The nanobody covered a largely helical surface of bacterial 2-C-methyl-D-erythritol 2,4-cyclodiphosphate synthase, together with its adjoining loops. Hydrophobic side chains there lay among polar and charged ones, including several lysines. CDR1 and CDR2 rested along one helix, CDR3 reached from the end of that helix to a shorter helical segment, and framework residues met the intervening loop.

Target sequence: MAHSDGDVLLHALCDAMLGAAKMGDIGRHFPDTSSDYKNIDSKILLAQTNELIAAKNYRVGNLDVTVAAQQPKLKPFIPEMEETIARILGIDVDAVSIKATTTEQLGFEGREEGISVHAVVLLETLS

Starting nanobody: QVQLQESGGGLVQAGGSLRLSCAASRSISSMNSMNWYRQPPGMQRELVATILSSGSTNYADSVKGRFTISRDRARNTVYLQMNSLKPEDTGVYYCNALQLDLEEDVTLYYWGQGTQVTVSS

Co-folded model of the target and the binder:
């Protein structure tokens, strides 16, 4: 499991959740780019993001994440990642879909270290 | 404005335990999360534990199974129980509260002054 690859995925998911709630992006709510801070654990970031959208009366209904890399190192970890995301968000794992694809389908993504993540999130009103 | 004050730090030998407390000047029920950060000597401040308004908790991998965050809403206090302490846990521990301002859609952060934890080998 590549630490930075999972971080990119979880950050993209957080941005999609905030965007769907019309709350901007991660940087608006989590000033973790200060030199005084170590990068926040991405799973904790996801949990805190979920708390923020819940404060605006939303929950995640389902989500779809596409990971594009020339050599996708994440594929063996996808089931575990889906389970982790579902647990953090408090939703059925069947509502969490992560798929990996080659960079050929998404155009130019650079070398094998490069990763592109596209996340789509459906939010539901809690009441 | 919310004031946070930590207590319970000190010197402890490796393998020992400490319990940190964070007293808030106002109700913690209005906070989206209450958090513990630490800053090891010469290093960046890092998040170690969070408790969300729902009661759900999350921990940094380096402390999972050893640290427990909890809260007492009646006393407006958050705790960090630290067991099986290691020299690597040495640092200044800060209490933090995160609150979403629904009118401005911005996140406010409140910080305590910190309490020193030193774990000797």
């Amino acid at each position: 499991m590549a630490h930075s690859d999972g971080d990119v995925l979880l950050h993209a998911l957080c941005d999609a959740m905030l965007g769907a709630a019309k709350m901007g992006d991660i940087g608006r709510h989590f000033p973790d780019t200060s030199s005084d801070y170590k990068n926040i654990d991405s799973k904790i970031l996801l949990a805190q993001t979920n708390e923020l959208i819940a404060a605006k009366n939303y929950r995640v209904g389902n989500l779809d994440v596409t990971v594009a890399a020339q050599q996708p190192k994440l594929k063996p970890f996808i089931p575990e990642m889906e389970e982790t995301i579902a647990r953090i968000l408090g939703i059925d794992v069947d509502a969490v879909s992560i798929k990996a694809t080659t960079t050929e389908q998404l155009g130019f993504e650079g070398r094998e270290e490069g990763i592109s993540v596209h996340a789509v999130v459906l939010l539901e009103t809690l009441s | 404005q919310v004031q946070l004050q930590e207590s319970g730090g000190g010197l402890v030998q490796a393998g020992g335990s400490l319990r940190l407390s964070c007293a808030a000047s106002r109700s913690i029920s209005s906070m989206n999360s209450m958090n513990w950060y630490r800053q090891p000597p010469g290093m960046q401040r890092e998040l170690v534990a969070t408790i969300l308004s729902s009661g759900s908790t999350n921990y940094a991998d380096s402390v999972k199974g050893r640290f427990t965050i909890s809260r007492d809403r009646a006393r407006n206090t958050v705790y960090l129980q630290m067991n099986s302490l290691k020299p690597e846990d040495t640092g200044v521990y800060y209490c933090n509260a995160l609150q979403l301002d629904l009118e401005e859609d911005v996140t406010l952060y409140y910080w305590g002054q910190g309490t020193q934890v030193t774990v000797s080998s």

Residues are numbered sequentially along each chain, without an antibody numbering scheme. All structures and binding effects were computed, and would have to be confirmed by experiment.

## Mutant 1: D105F/Y109S

D105F/Y109S was predicted to diminish binding sharply relative to the starting design. In CDR3, Asp105 had formed a salt bridge with target Lys56 and a backbone hydrogen bond to Arg28, while binder Tyr109 had bonded to the target's His29 backbone and rested against Pro31. The mutant could not be placed reliably. Losing a charge pair and an aromatic contact together probably loosened the loop.

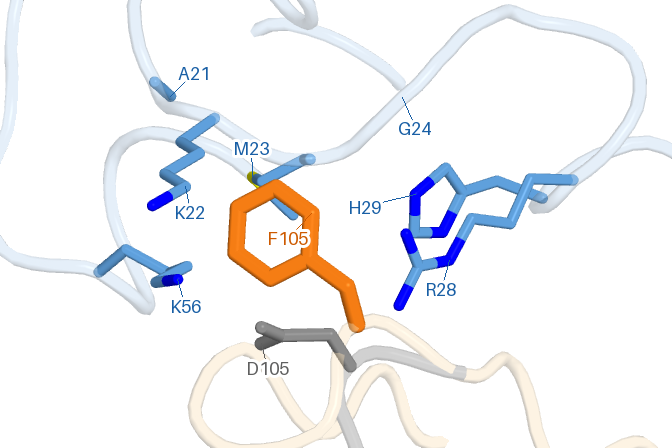
D105F overlaid on the earlier pose near target Arg28 and Lys56, with the old side chain gray, the new one orange and target residues blue. These views use one predicted model apiece and draw its polar contacts as dashes; the text follows the consensus of the predictions, so the two can differ.

## Mutant 2: N58L/T107V

Predicted binding diminished with N58L/T107V. Asn58 in CDR2 had touched target Ile44, and Thr107 in CDR3 had both packed against and hydrogen-bonded to target His29. Valine resembles threonine in shape but lacks its hydroxyl, a plausible cost, although no dependable pose emerged and the two mutations were not separated.

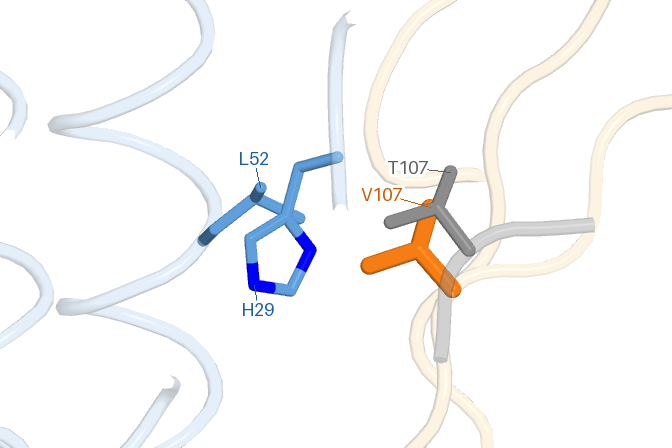
T107V beside target His29 and Leu52.

## Mutant 3: T50I/E104Y

T50I/E104Y was also predicted to diminish binding, so the starting design remained the current lead. Thr50 in CDR2 had suited a mixed patch, lying against target Ile44 while hydrogen-bonding to Gln48. An isoleucine side chain could provide only the packing. Glu104 in CDR3 had lacked a steady partner, but with the mutant's placement uncertain, an effect of the tyrosine could not be excluded.

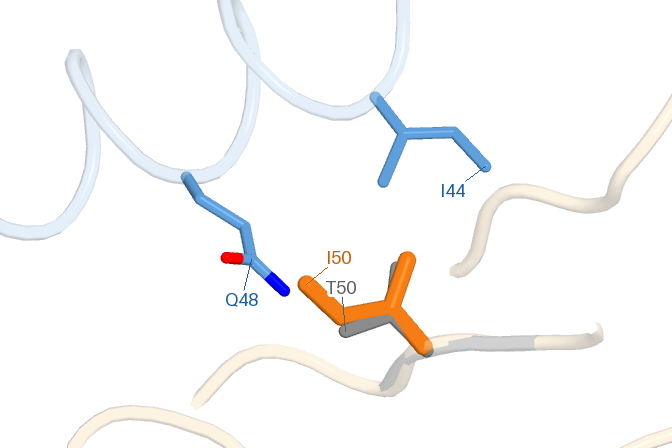
T50I overlaid on the earlier pose, with target Ile44 and Gln48.

## Mutant 4: N58M/D105S

N58M/D105S was predicted to boost binding and became the current lead. Whereas binder Asn58 had touched only target Ile44, the longer, flexible methionine lay across Lys43, Ile44 and Ala47. In CDR3, Ser105 kept the backbone bond to target Arg28 and replaced the salt bridge to Lys56 with a hydrogen bond. Broader nonpolar packing was a plausible source of the gain, though either mutation could have contributed.

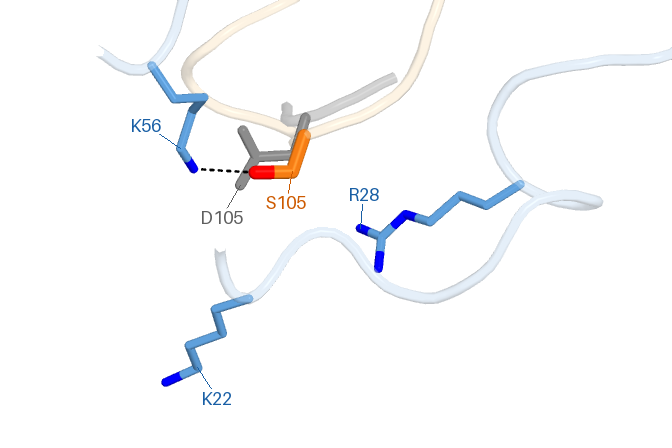
D105S among target Lys22, Arg28 and Lys56.

## Mutant 5: N35D/L100P

With N35D/L100P, computed binding was greatly diminished. Asp35 in CDR1 retained the hydrogen bond to target Gln48 but brought a charge into the interface. In CDR3, Leu100 had packed against target Met23 and Lys56, whereas proline met only target Leu52. CDR1 gained contacts with target Gln48 and Glu51, but framework Tyr37 lost its hold on target Asp32, and framework Gln44 its bond to the target's Ser35 backbone. The disturbance thus appeared to spread beyond the mutated sites.

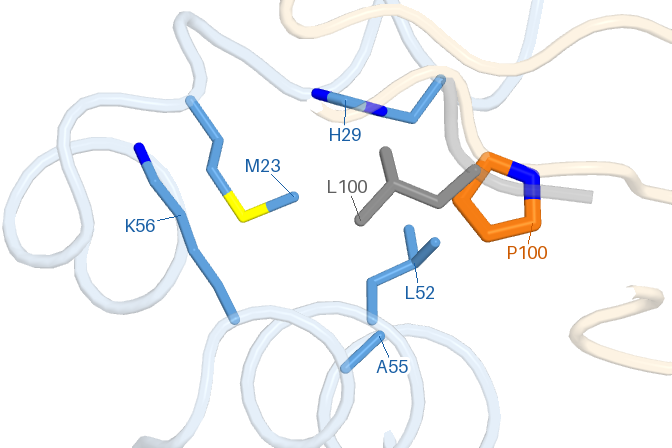
L100P with target Met23, Leu52 and Lys56.

## Mutant 6: L100G/Y109P

L100G/Y109P was predicted to diminish binding severely and yielded no trustworthy pose. Glycine removed the side chain that had met target Met23 and Lys56, and proline removed the aromatic ring that had lain against target His29 and Pro31. Both also alter backbone flexibility, so CDR3 may have lost its shape along with its contacts.

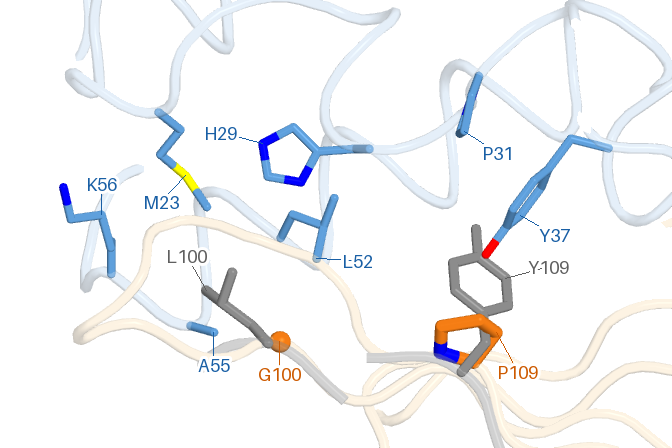
L100G/Y109P near target Met23, His29, Pro31 and Lys56.

## Mutant 7: N35K/S53I

N35K/S53I strongly diminished predicted binding. The binder's Asn35 and Ser53 had hydrogen-bonded to Gln48 and Glu51, respectively, on the target helix. Lysine may have been too long for the first site, and an isoleucine side chain could not bond at the second, but no reliable complex was available to check either idea.

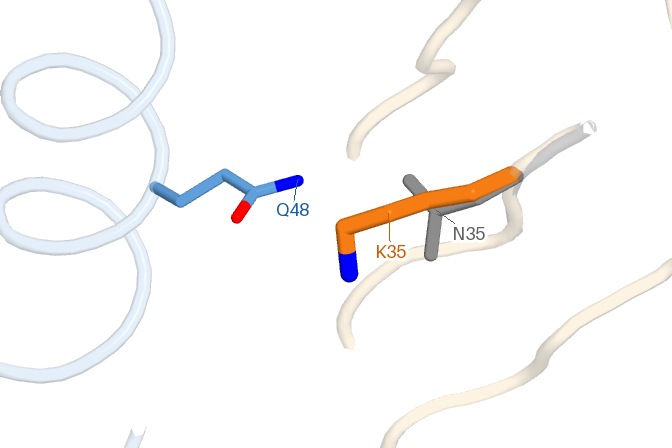
N35K overlaid on the earlier pose beside target Gln48.

## Mutant 8: S53K/S105Q

S53K/S105Q left predicted binding essentially unchanged and was not carried forward. Binder Lys53 leaned against target Glu51 in place of serine's hydrogen bond, forming no salt bridge despite the opposite charges. In CDR3, Gln105 only grazed the target around Arg28 and Lys56, and Leu100 lost contact with target Lys56. The contacts did not explain why these losses cost so little.

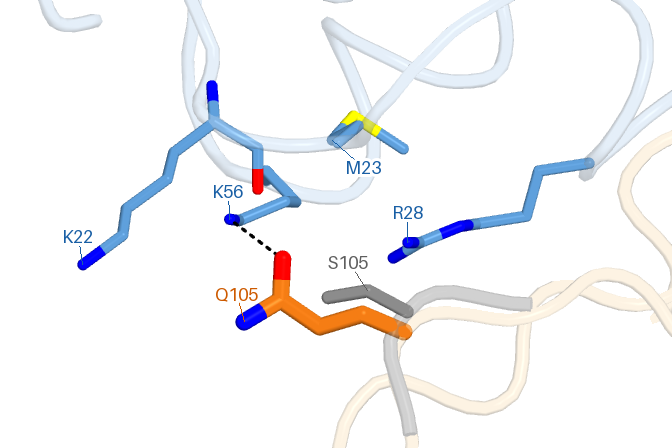
S105Q among target Lys22, Met23, Arg28 and Lys56.

## Mutant 9: S33G/S105R

Binding was predicted to diminish with S33G/S105R. Binder Arg105 kept the backbone bond to target Arg28 and added a bond to the Lys22 backbone, but placed a positive charge near both Lys22 and Lys56. Packing was also lost between binder Met58 and target Ala47, and between binder Leu100 and target Lys56. Repulsion was a reasonable explanation, although replacing binder Ser33, which had only brushed target Gln48, might have loosened CDR1.

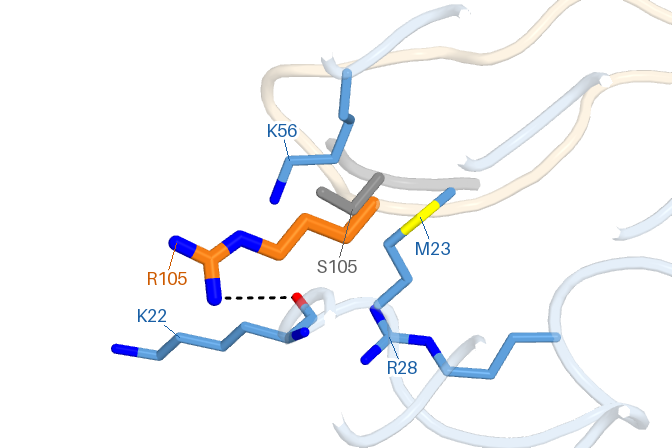
S105R with target Lys22, Arg28 and Lys56.

## Mutant 10: S54H/L100H

S54H/L100H was expected to diminish binding markedly, and its position on the target was unresolved. Ser54 in CDR2 had scarcely reached target Glu51, whereas Leu100 in CDR3 had sat against target Met23 and Lys56. A polar ring was probably a poor substitute for leucine there, though the added bulk in CDR2 could also have mattered.

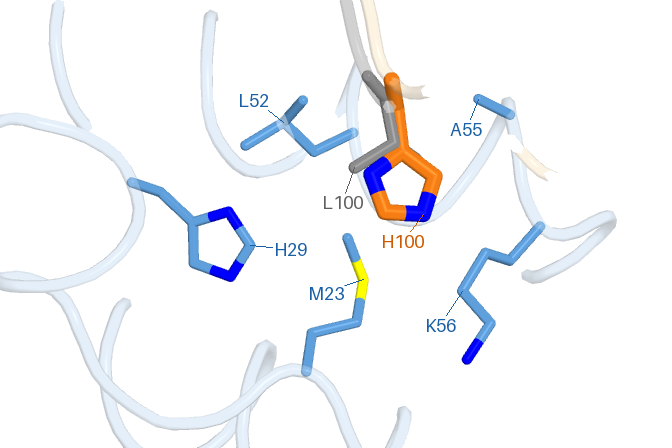
L100H near target Met23, Leu52 and Lys56.

## Mutant 11: L100K/Y109F

Modelled binding was much diminished by L100K/Y109F, with no credible pose. Binder Lys100 would have brought a like charge toward target Lys56, while Phe109 kept the ring but lacked the hydroxyl that probably bonded to the target's His29 backbone. Every replacement of binder Leu100 had now accompanied a large loss, suggesting a need for its aliphatic side chain, although none was tested alone.

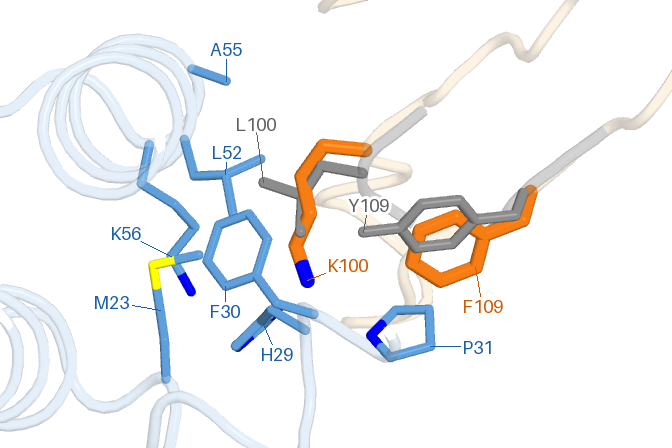
L100K/Y109F overlaid on the earlier pose, with target Met23, His29, Pro31 and Lys56.

## Mutant 12: S105N/V106Y

S105N/V106Y was predicted to boost binding, and both mutations entered the current lead. Binder Asn105 hydrogen-bonded to the backbone of target Lys22, in place of serine's bonds to Arg28 and Lys56. Binder Tyr106, like the valine before it, only skimmed target Arg28 and His29. A neutral amide could approach the lysines without repulsion, but the contacts gave no clear account of the gain.

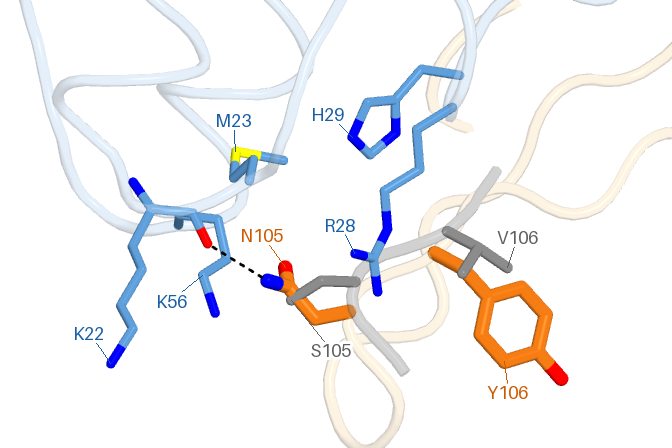
S105N/V106Y beside target Lys22, Arg28, His29 and Lys56.

## Mutant 13: N32I/L98M

N32I/L98M gave a further boost in predicted binding and became the current lead. Ile32 in CDR1 kept asparagine's contact with target Leu52 and added Glu51. Met98 in CDR3 kept leucine's contact with target Phe30 and also reached target Leu52, as binder Leu100 now did. The binder's Ser33 and Ser54 gained hydrogen bonds to target Gln48 and Glu51, respectively, while its Leu102 drew away from target Lys56. Together, the mutations appeared to enclose the target's Leu52 more fully in nonpolar side chains.

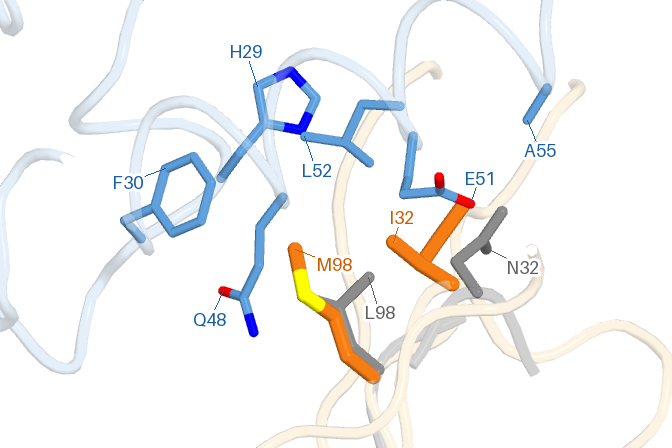
N32I/L98M with target Phe30, Glu51 and Leu52.

## Mutant 14: S53R/T107Q

S53R/T107Q was predicted to diminish binding steeply. Binder Ser53 had by now bonded to target Glu51 through both backbone and side chain, whereas arginine made only glancing contact with Glu51 and Ala55. Binder Gln107 preserved threonine's interactions with target His29 and added bonds to the Arg28 and His29 backbones. Extra hydrogen bonds therefore did not ensure improvement, perhaps because the longer side chains were harder to accommodate.

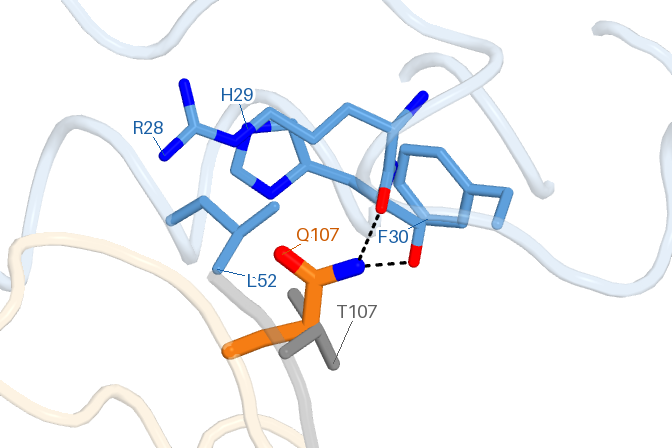
T107Q beside target Arg28, His29 and Phe30.

## Mutant 15: S53K/L102E

Predicted binding held steady with S53K/L102E, and the current lead was retained. Binder Lys53 gave up the bonds to target Glu51, and Glu102 had no lasting contact where leucine had been marginal. Elsewhere in CDR3, Leu100 lost target Lys56, but Glu104 settled against that lysine and Tyr106 against target Arg28, possibly offsetting the losses.

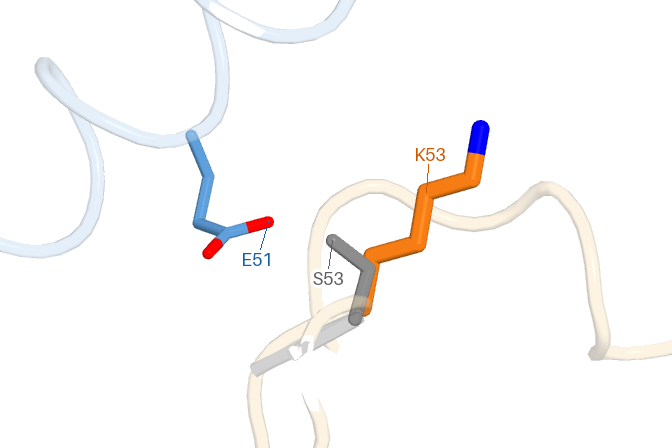
S53K beside target Glu51.

## Mutant 16: M58A/N105D

M58A/N105D was predicted to diminish binding greatly, and the nanobody adopted a different pose. Its Met58 had packed against target Lys43 and Ile44, and its Asn105 had bonded to target Lys22, Arg28 and Lys56. Now Ala58 hardly met the target, while Asp105 formed a salt bridge with target Lys43 and a hydrogen bond to Thr84. Because aspartate had been compatible with the starting pose, lost methionine packing seemed the likelier cause.

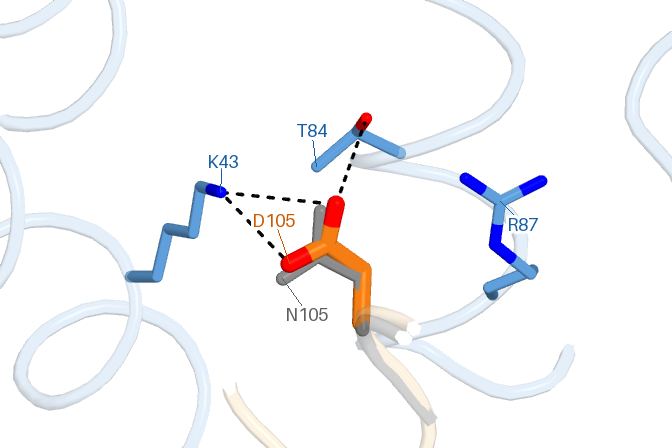
N105D with the old binder overlaid on the new pose, near target Lys43, Thr84 and Arg87.

## Mutant 17: L102F/N105S

L102F/N105S made no appreciable difference to computed binding and was not kept. Binder Phe102 packed against target Lys56 and made a backbone hydrogen bond to it, where leucine had barely reached. Binder Ser105 still bonded to that lysine but exchanged the links to target Lys22 and Arg28 for a backbone bond to His29. Gains and losses may have cancelled.

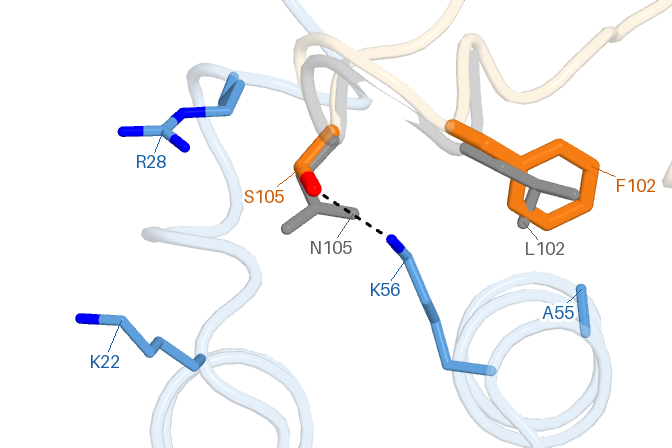
L102F/N105S near target Lys22, Arg28, Ala55 and Lys56.

## The resulting design and the target's preferences

The best design was mutant 13, which carried N32I/N58M/L98M/D105N/V106Y relative to the start. Together these mutations were predicted to boost binding greatly, and the interface was modelled with confidence.

Final nanobody: QVQLQESGGGLVQAGGSLRLSCAASRSISSMISMNWYRQPPGMQRELVATILSSGSTMYADSVKGRFTISRDRARNTVYLQMNSLKPEDTGVYYCNAMQLDLEENYTLYYWGQGTQVTVSS

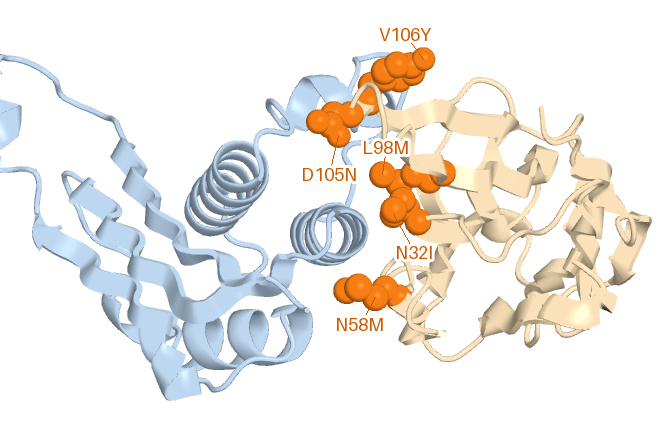
The final complex, with the target pale blue, the binder pale orange and side chains that differ from the start as orange spheres.

The predictions favored nonpolar side chains at two sites: binder Ile32, Met98 and Leu100 over the target's Leu52, Phe30 and Met23, and binder Met58 against target Lys43 and Ile44. Compact polar residues complemented them, with binder Ser33, Asn35 and Thr50 bonding to target Gln48, and binder Ser53 and Ser54 to target Glu51, although position 53 tolerated lysine. In CDR3, Thr107 and Tyr109 were preferred at the target's His29 and Pro31, and a neutral polar residue at 105 suited the space between target Lys22 and Lys56. The unchanged framework residues Tyr37, Gln44 to Leu47 and Trp111 held the intervening target loop, with a salt bridge from binder Glu46 to target Lys38.

Since mutations came in pairs, individual preferences remained inferences. Within that limit, the predictions argued against replacing the binder's Leu100, Thr107 or Tyr109, trimming Met58 to alanine, introducing a charge at 35, or placing arginine or phenylalanine at 105.